Engineer: The site is a helical surface where acidic side chains crowd around nonpolar patches, so a partner has to cover the greasy parts without stranding the charges. The target is a PRD domain-containing protein from Bacilli, possibly just one domain of it, and the binder is a 64-residue miniprotein.

Target sequence: MNEKVYIEAKECTMEIYEEFRNEQNFTVKQSVAATFEESIFPMKKDKVEYTSVFLNLALICLKHGFMPNYILNRIEKIKKQPLKNLSSAEISQYNEDLTEIDNLLSQGDFEIDKDDIYLLRVNMLLGE

Starting design: MSLAEAFERVVEKYFPDFSPEVLEEALRIIEEAGGRYMRAWRELRPLLIKNGFDPMEFIRKLAQ

Structure prediction before any mutation:
């Protein structure tokens, strides 16, 4: 079976996000929300893809100076249940993503977005 | 339910203008993705747009 599930999900998430940003001229928050919604089907089906989408969206938010409360709470849950049985290349990328998130969180150069109702619809569909 | 089965069901129920030829291509894309749902969706997205369909509307039906 393909051992690149994490990496491909990350690449696909970024490609979809950039299309909203560059082709449809959505704001960062709008693009994050839209990308999250279009990722709903795979997030219901595969924990590896689910983790990849959330870590990538968290990195996008942190690099733009904000963090939706919903995404932050999911990052905390992901860290408590780390992925297992990844290929060596995927383990490396996964750990790099987690480390970068931890570094950005420690720097504190972002605002928690407690008004993240724009993610509520997707949250209800995930059933979590 | 597989992505292929879900895709067929959504097309049959909600998108009567969806051509059989485009559906066959979509199912081929899904089979080639081999269970990598984000890869499948990344390729299905432009196919839908090219044929006049809104990917967001489609994904909302798939997610049900």
């Amino acid at each position: 079976m393909n051992e690149k599930v994490y990496i491909e999900a990350k690449e696909c998430t970024m490609e979809i996000y950039e299309e909203f940003r560059n082709e449809q001229n959505f704001t960062v928050k709008q693009s994050v929300a839209a990308t999250f919604e279009e990722s709903i089907f795979p997030m219901k089906k595969d924990k590896v893809e689910y983790t990849s989408v959330f870590l990538n969206l968290a990195l996008i938010c942190l690099k733009h100076g904000f963090m939706p409360n919903y995404i932050l709470n999911r990052i905390e849950k992901i860290k408590k249940q780390p992925l297992k049985n990844l290929s060596s290349a995927e383990i490396s990328q996964y750990n790099e993503d987690l480390t970068e998130i931890d570094n950005l969180l420690s720097q504190g150069d972002f605002e928690i977005d407690k008004d993240d109702i724009y993610l509520l619809r997707v949250n209800m569909l995930l059933g979590e | 339910m597989s992505l292929a089965e879900a895709f067929e069901r959504v097309v049959e129920k909600y998108f009567p203008d969806f051509s059989p030829e485009v559906l066959e291509e979509a199912l081929r894309i899904i089979e080639e993705a081999g269970g990598r749902y984000m890869r499948a969706w990344r390729e299905l997205r432009p196919l839908l747009i090219k044929n006049g369909f809104d990917p967001m509307e489609f994904i909302r039906k798939l997610a049900q």

Analyst: All structures and binding outcomes here are computed predictions, with nothing measured. Each mutant is compared with the working design, the best one up to that point.

Engineer: Binder I59, in helix 4, packs on target E38. What does I59A do?

Analyst: The mutant is expected to be a much stronger binder and becomes the working design. Alanine still touches E38. Elsewhere, binder R39 gains a salt bridge to target E8 and a backbone hydrogen bond to E49, while binder R36 switches from E8 to D46. Less bulk may let the binder settle more comfortably.

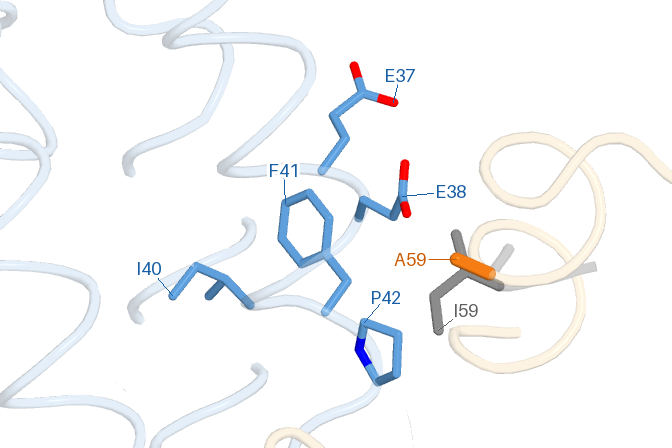
I59A near target E38 and F41, with the old side chain gray, the new one orange and target residues blue. In every panel, a dashed line is a polar contact in that particular model; the text goes by what most predictions agree on, which may be fewer bonds.

Engineer: Binder M38, in helix 3, packs on target A9, C12, S39, M43 and V53, and its backbone hydrogen-bonds to E49. How does M38P fare?

Analyst: Expect a much weaker binder. Proline loses S39, V53 and the hydrogen bond, and both its neighbours lose their backbone bonds to target E49. It has neither methionine's reach nor a backbone NH, which probably explains the damage.

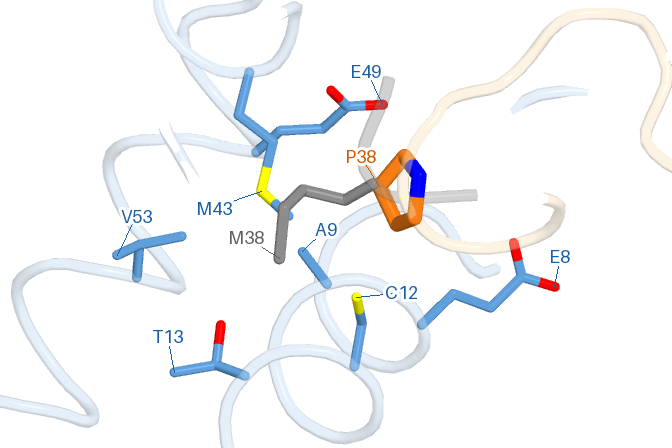
M38P with target A9, C12, E49 and V53.

Engineer: Binder R45, also in helix 3, forms salt bridges with target E19 and E38. What about R45K?

Analyst: That is expected to be a weaker binder. Lysine keeps both bridges, so the contacts don't explain it. Arginine's broad guanidinium group may span two carboxylates better than a single amine can.

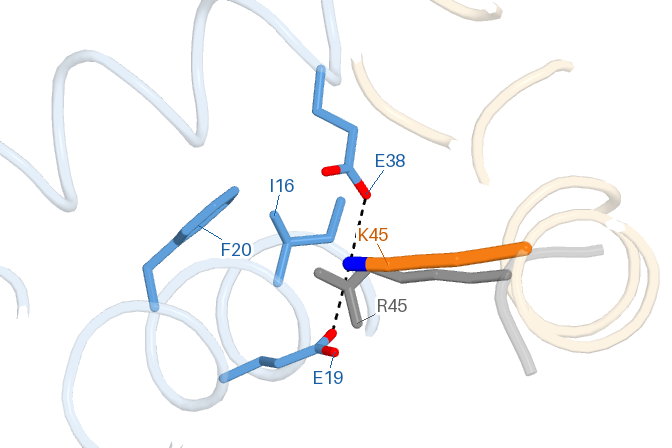
R45K with target E19 and E38.

Engineer: Binder Y37 starts helix 3. It packs on target E38, S39, P42 and M43, hydrogen-bonds to the E38 backbone, and binds E49 through its own backbone. And Y37W?

Analyst: A much weaker binder is expected. Tryptophan retains only P42 and the E49 bond, and binder R39 loses its own bond to E49. The larger ring probably cannot sit where tyrosine does.

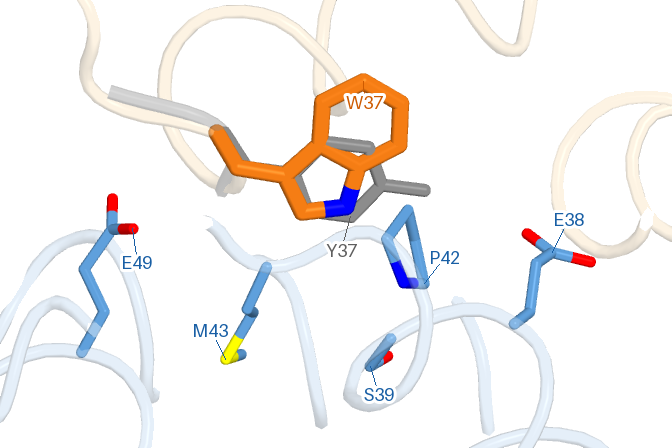
Y37W with target E38, P42 and E49.

Engineer: What if R45V replaces the binder arginine that bridges target E19 and E38?

Analyst: This one is expected to bind much more weakly. Valine only grazes E38, and both bridges disappear. A short, uncharged side chain seems to leave those acids without a partner.

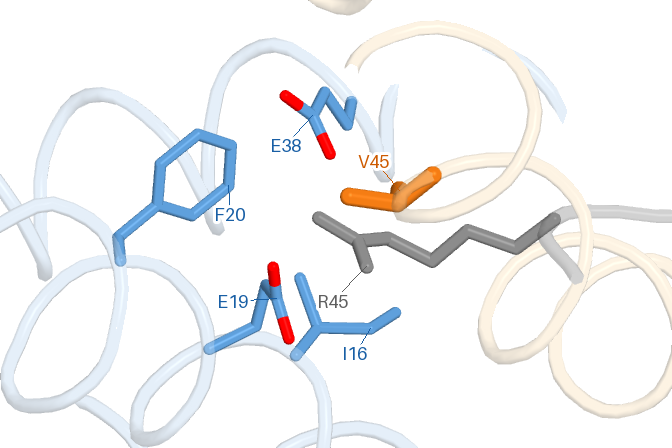
R45V with target I16, E19 and E38.

Engineer: Binder R42, one turn earlier, packs on target E11 and C12 and forms salt bridges with E11 and E15. What comes of R42N?

Analyst: It is expected to be a much weaker binder. Asparagine makes just a hydrogen bond to E15. Both charge pairing and packing are gone, so this mutant alone cannot say which matters more.

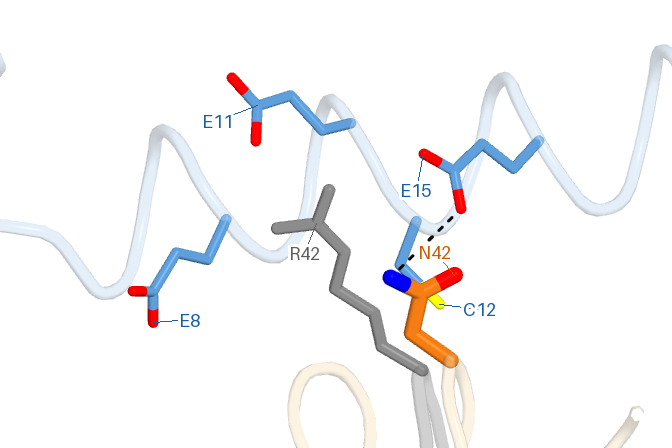
R42N with target E11, C12 and E15.

Engineer: And asparagine in place of the binder's link to target E19 and E38, R45N?

Analyst: Again the expectation is a much weaker binder. The model cannot place it on the target with confidence, so there are no reliable contacts to describe. A neutral amide presumably lacks the reach and charge for that acidic pair.

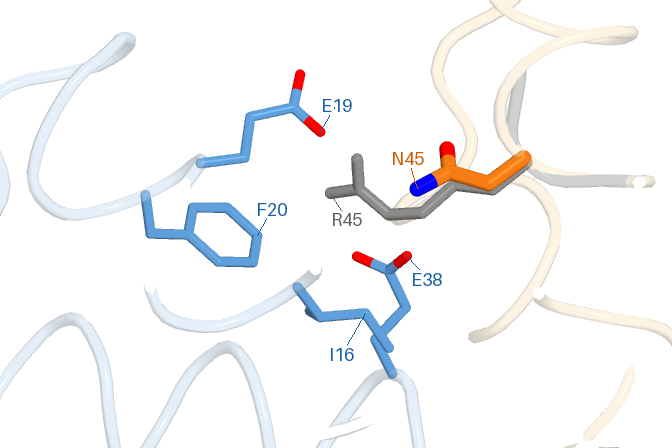
R45N laid onto the working design's pose, with target E19 and E38.

Engineer: R45F puts a large ring at that position, where the binder's arginine also packs on target E38. What happens?

Analyst: Phenylalanine is likewise expected to give a much weaker binder, and its docking is too uncertain to interpret. Bulk apparently does not substitute for positive charge there.

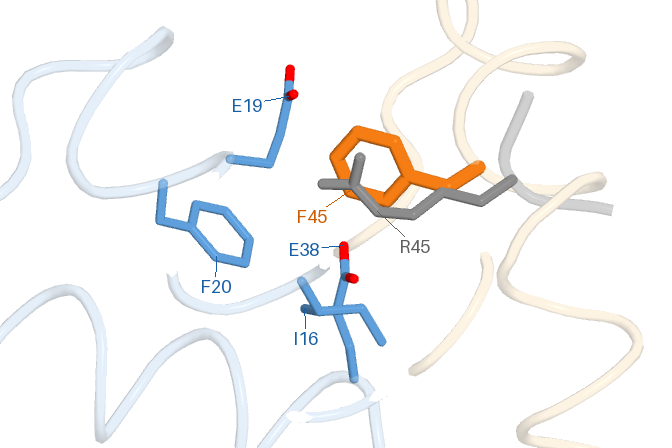
R45F with target E19, F20 and E38.

Engineer: Binder R39, in helix 3, has a salt bridge to target E8 and a backbone bond to E49. How about R39F?

Analyst: The prediction is a much weaker binder. The ring packs on target V5 and E8, but both polar links are lost. The new packing seems a poor trade for them.

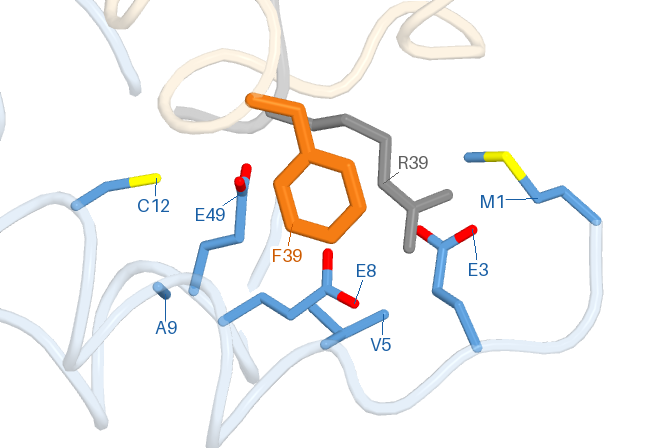
R39F with target V5, E8 and E49.

Engineer: Binder Y37 still lies against target E38, S39, P42 and M43. What does Y37N bring?

Analyst: It is expected to be a stronger binder, so Y37N joins I59A in the working design. Asparagine keeps just P42 and the backbone bond to E49. Binder M38 gains target T13, binder M1 bonds to target K45, and binder R36 returns from D46 to E8, although R39 loses its E49 bond. Asparagine often caps the start of a helix, and its small size may also let its neighbours seat better.

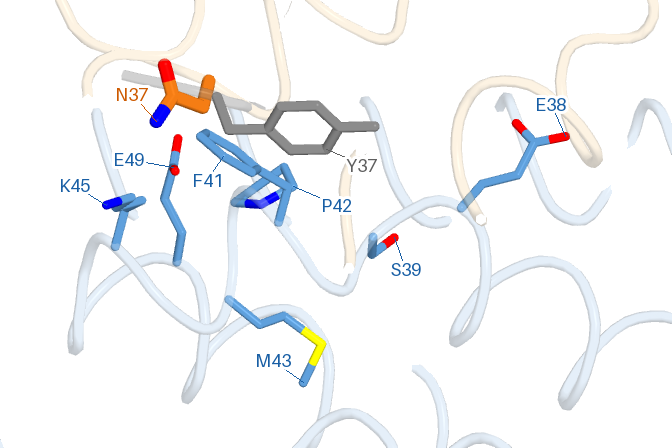
Y37N with target S39, P42 and E49.

Engineer: Binder A6, in helix 1, packs on target F41. What is the effect of A6K?

Analyst: A much weaker binder is the expected result. Lysine still touches F41, but binder M38 loses target T13 and binder A63 loses target L125. A long, charged side chain beside that ring may shift the whole binder.

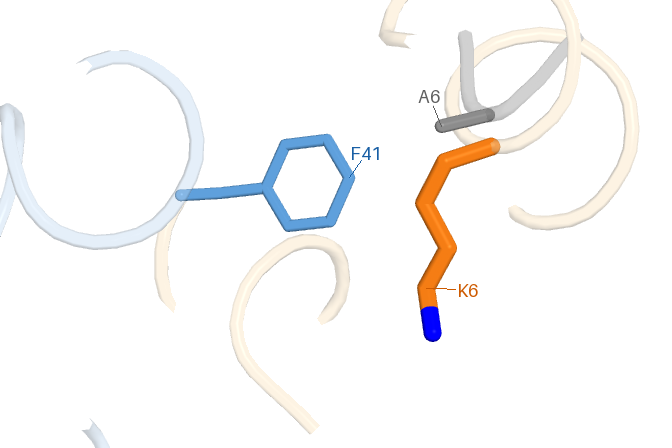
A6K with target F41.

Engineer: Binder L62 meets target F41 from helix 4. And L62F?

Analyst: That mutant is expected to be a weaker binder. The F41 contact persists, but binder A63 loses its backbone hydrogen bond to target K44. The extra bulk may nudge the end of the helix away.

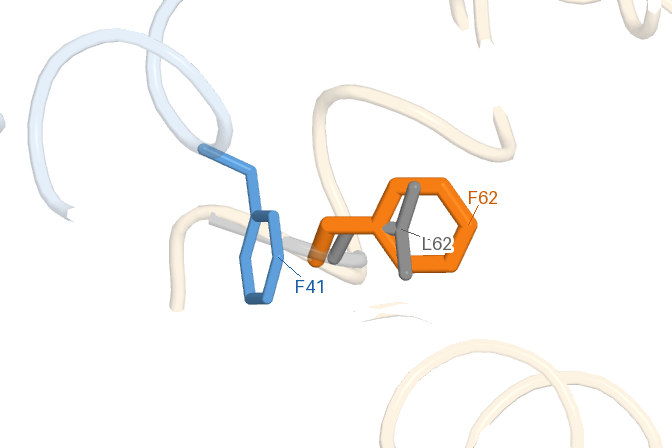
L62F with target F41.

Engineer: Binder N37 touches target P42 and bonds to E49 through its backbone. Where does N37F lead?

Analyst: To what is expected to be a much weaker binder. The ring keeps those contacts and adds target S39, but binder R42 loses its bridge to target E19 and binder L62 comes off target F41. A ring here seems to disturb the fit elsewhere, and this one lacks the hydroxyl that lets tyrosine hydrogen-bond.

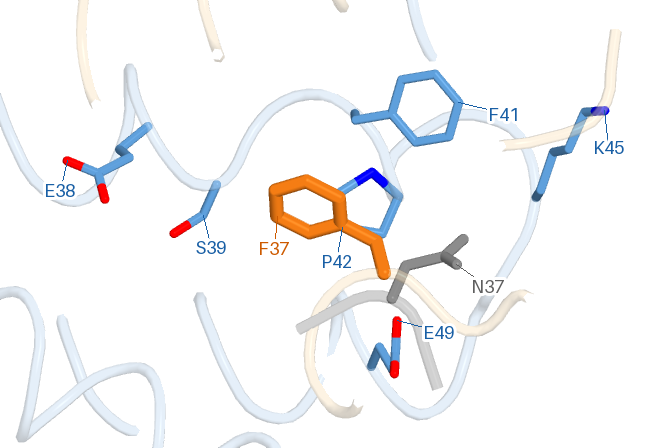
N37F with target S39, F41 and P42.

Engineer: Binder R45 now packs on target I16 as well as bridging E19 and E38. How does R45K do in this setting?

Analyst: Here too it is expected to be a weaker binder. Both bridges survive, but the I16 contact goes, as does the bond from binder A63 to target K44. Arginine's shape appears to count along with its charge.

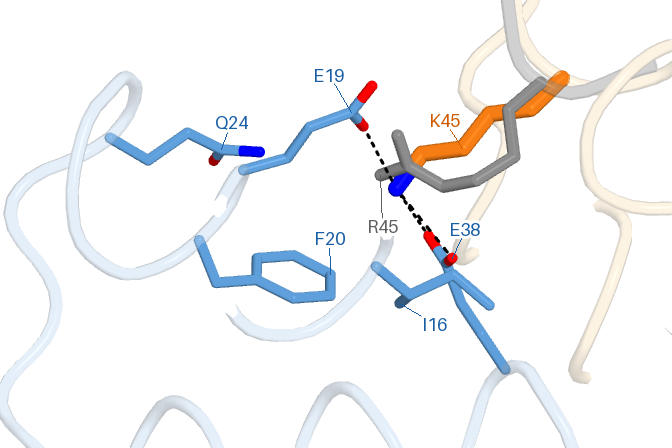
R45K with target I16, E19 and E38.

Engineer: Binder W41, in helix 3, packs on target E38 and hydrogen-bonds to it. What about W41K?

Analyst: Expect a weaker binder. Lysine lies against target P42 instead of pairing with E38, and binder R45 stops packing on E38. The rigid indole probably positions a hydrogen-bond donor in a way a flexible chain cannot.

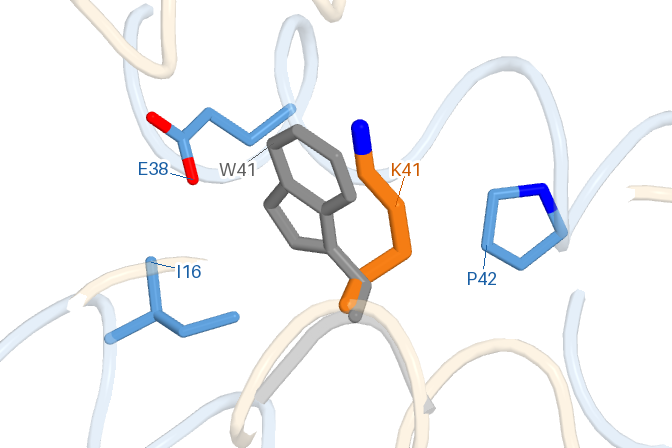
W41K with target E38 and P42.

Engineer: Binder L3, in helix 1, rests on target F41. What does the isomer swap L3I do?

Analyst: Isoleucine is expected to make a weaker binder. It keeps F41 and adds target P42, yet binder M38, M56 and A63 lose target T13, F20 and K44, respectively. Branching closer to the backbone may tilt the binder.

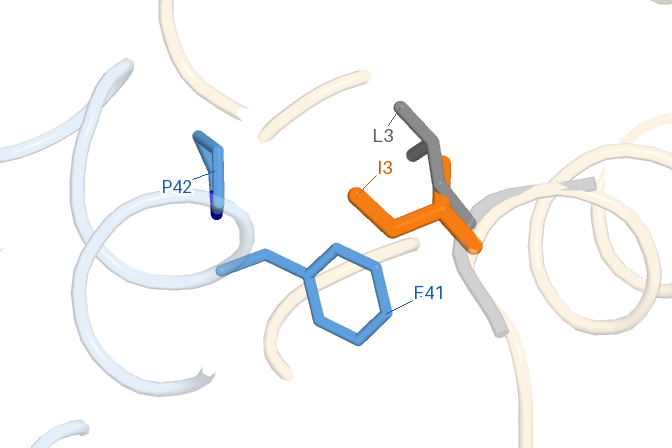
L3I with target F41 and P42.

Engineer: Binder R42 now packs on target C12, E15 and I16, with salt bridges to E15 and E19. And R42L?

Analyst: It is expected to bind about as well, and the working design keeps arginine. Leucine gives up both bridges and I16 but still packs on C12 and E15. Set beside the earlier asparagine mutant, this suggests that covering C12 matters more than charge, though the two have different backgrounds.

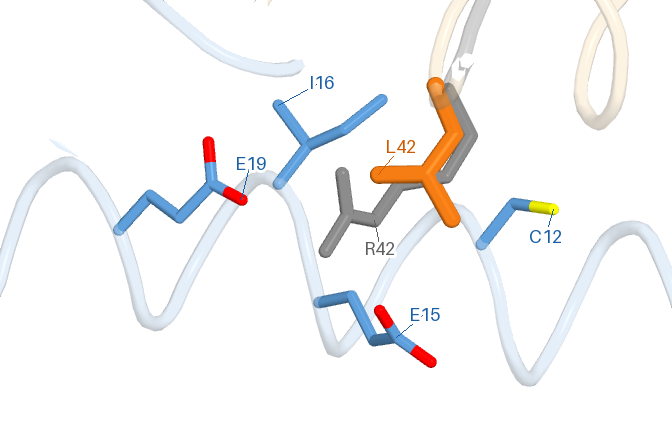
R42L with target C12, E15 and I16.

Engineer: Binder M56, in helix 4, packs on target F20, A34, E37 and E38. How does M56E turn out?

Analyst: It is expected to be a much weaker binder. The packing vanishes, and the new carboxylate sits close to target E38. Repulsion and lost nonpolar contact probably both contribute.

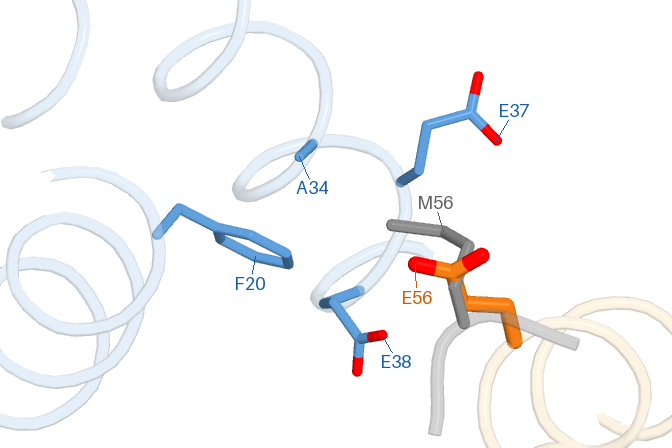
M56E with target F20, A34, E37 and E38.

Engineer: Which design comes out best overall?

Analyst: The one carrying I59A and Y37N. It is expected to be a much stronger binder than the starting design, and its interface is modelled with confidence.

Final design: MSLAEAFERVVEKYFPDFSPEVLEEALRIIEEAGGRNMRAWRELRPLLIKNGFDPMEFARKLAQ

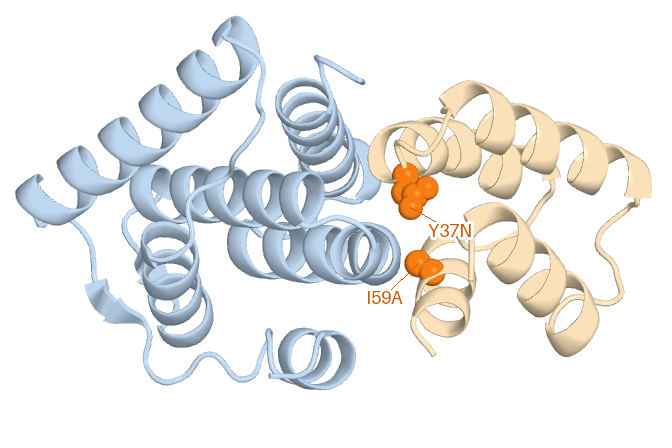
The final complex, with the target pale blue, the binder pale orange and the changed side chains at positions 37 and 59 as orange spheres.

Engineer: So what does this target want from a binder?

Analyst: The predictions favor an interface built around binder helix 3. M38 supplies a long nonpolar side chain for target A9, C12 and V53, plus a backbone bond to E49. Binder position 45 needs arginine for target E19 and E38, with W41 bonding to E38 alongside. Arginine is preferred to phenylalanine at binder position 39, while position 42 accepts arginine or leucine over target C12.

Around that core, the predictions favor small residues in the binder, asparagine at 37 and alanine at 59. Binder L3, A6 and L62 should keep their close fit around target F41, and binder M56 its nonpolar contact with target F20 and A34. On the binder, avoid proline at 38, tryptophan or phenylalanine at 37, asparagine at 42, anything uncharged at 45, an acid at 56, and added bulk facing target F41.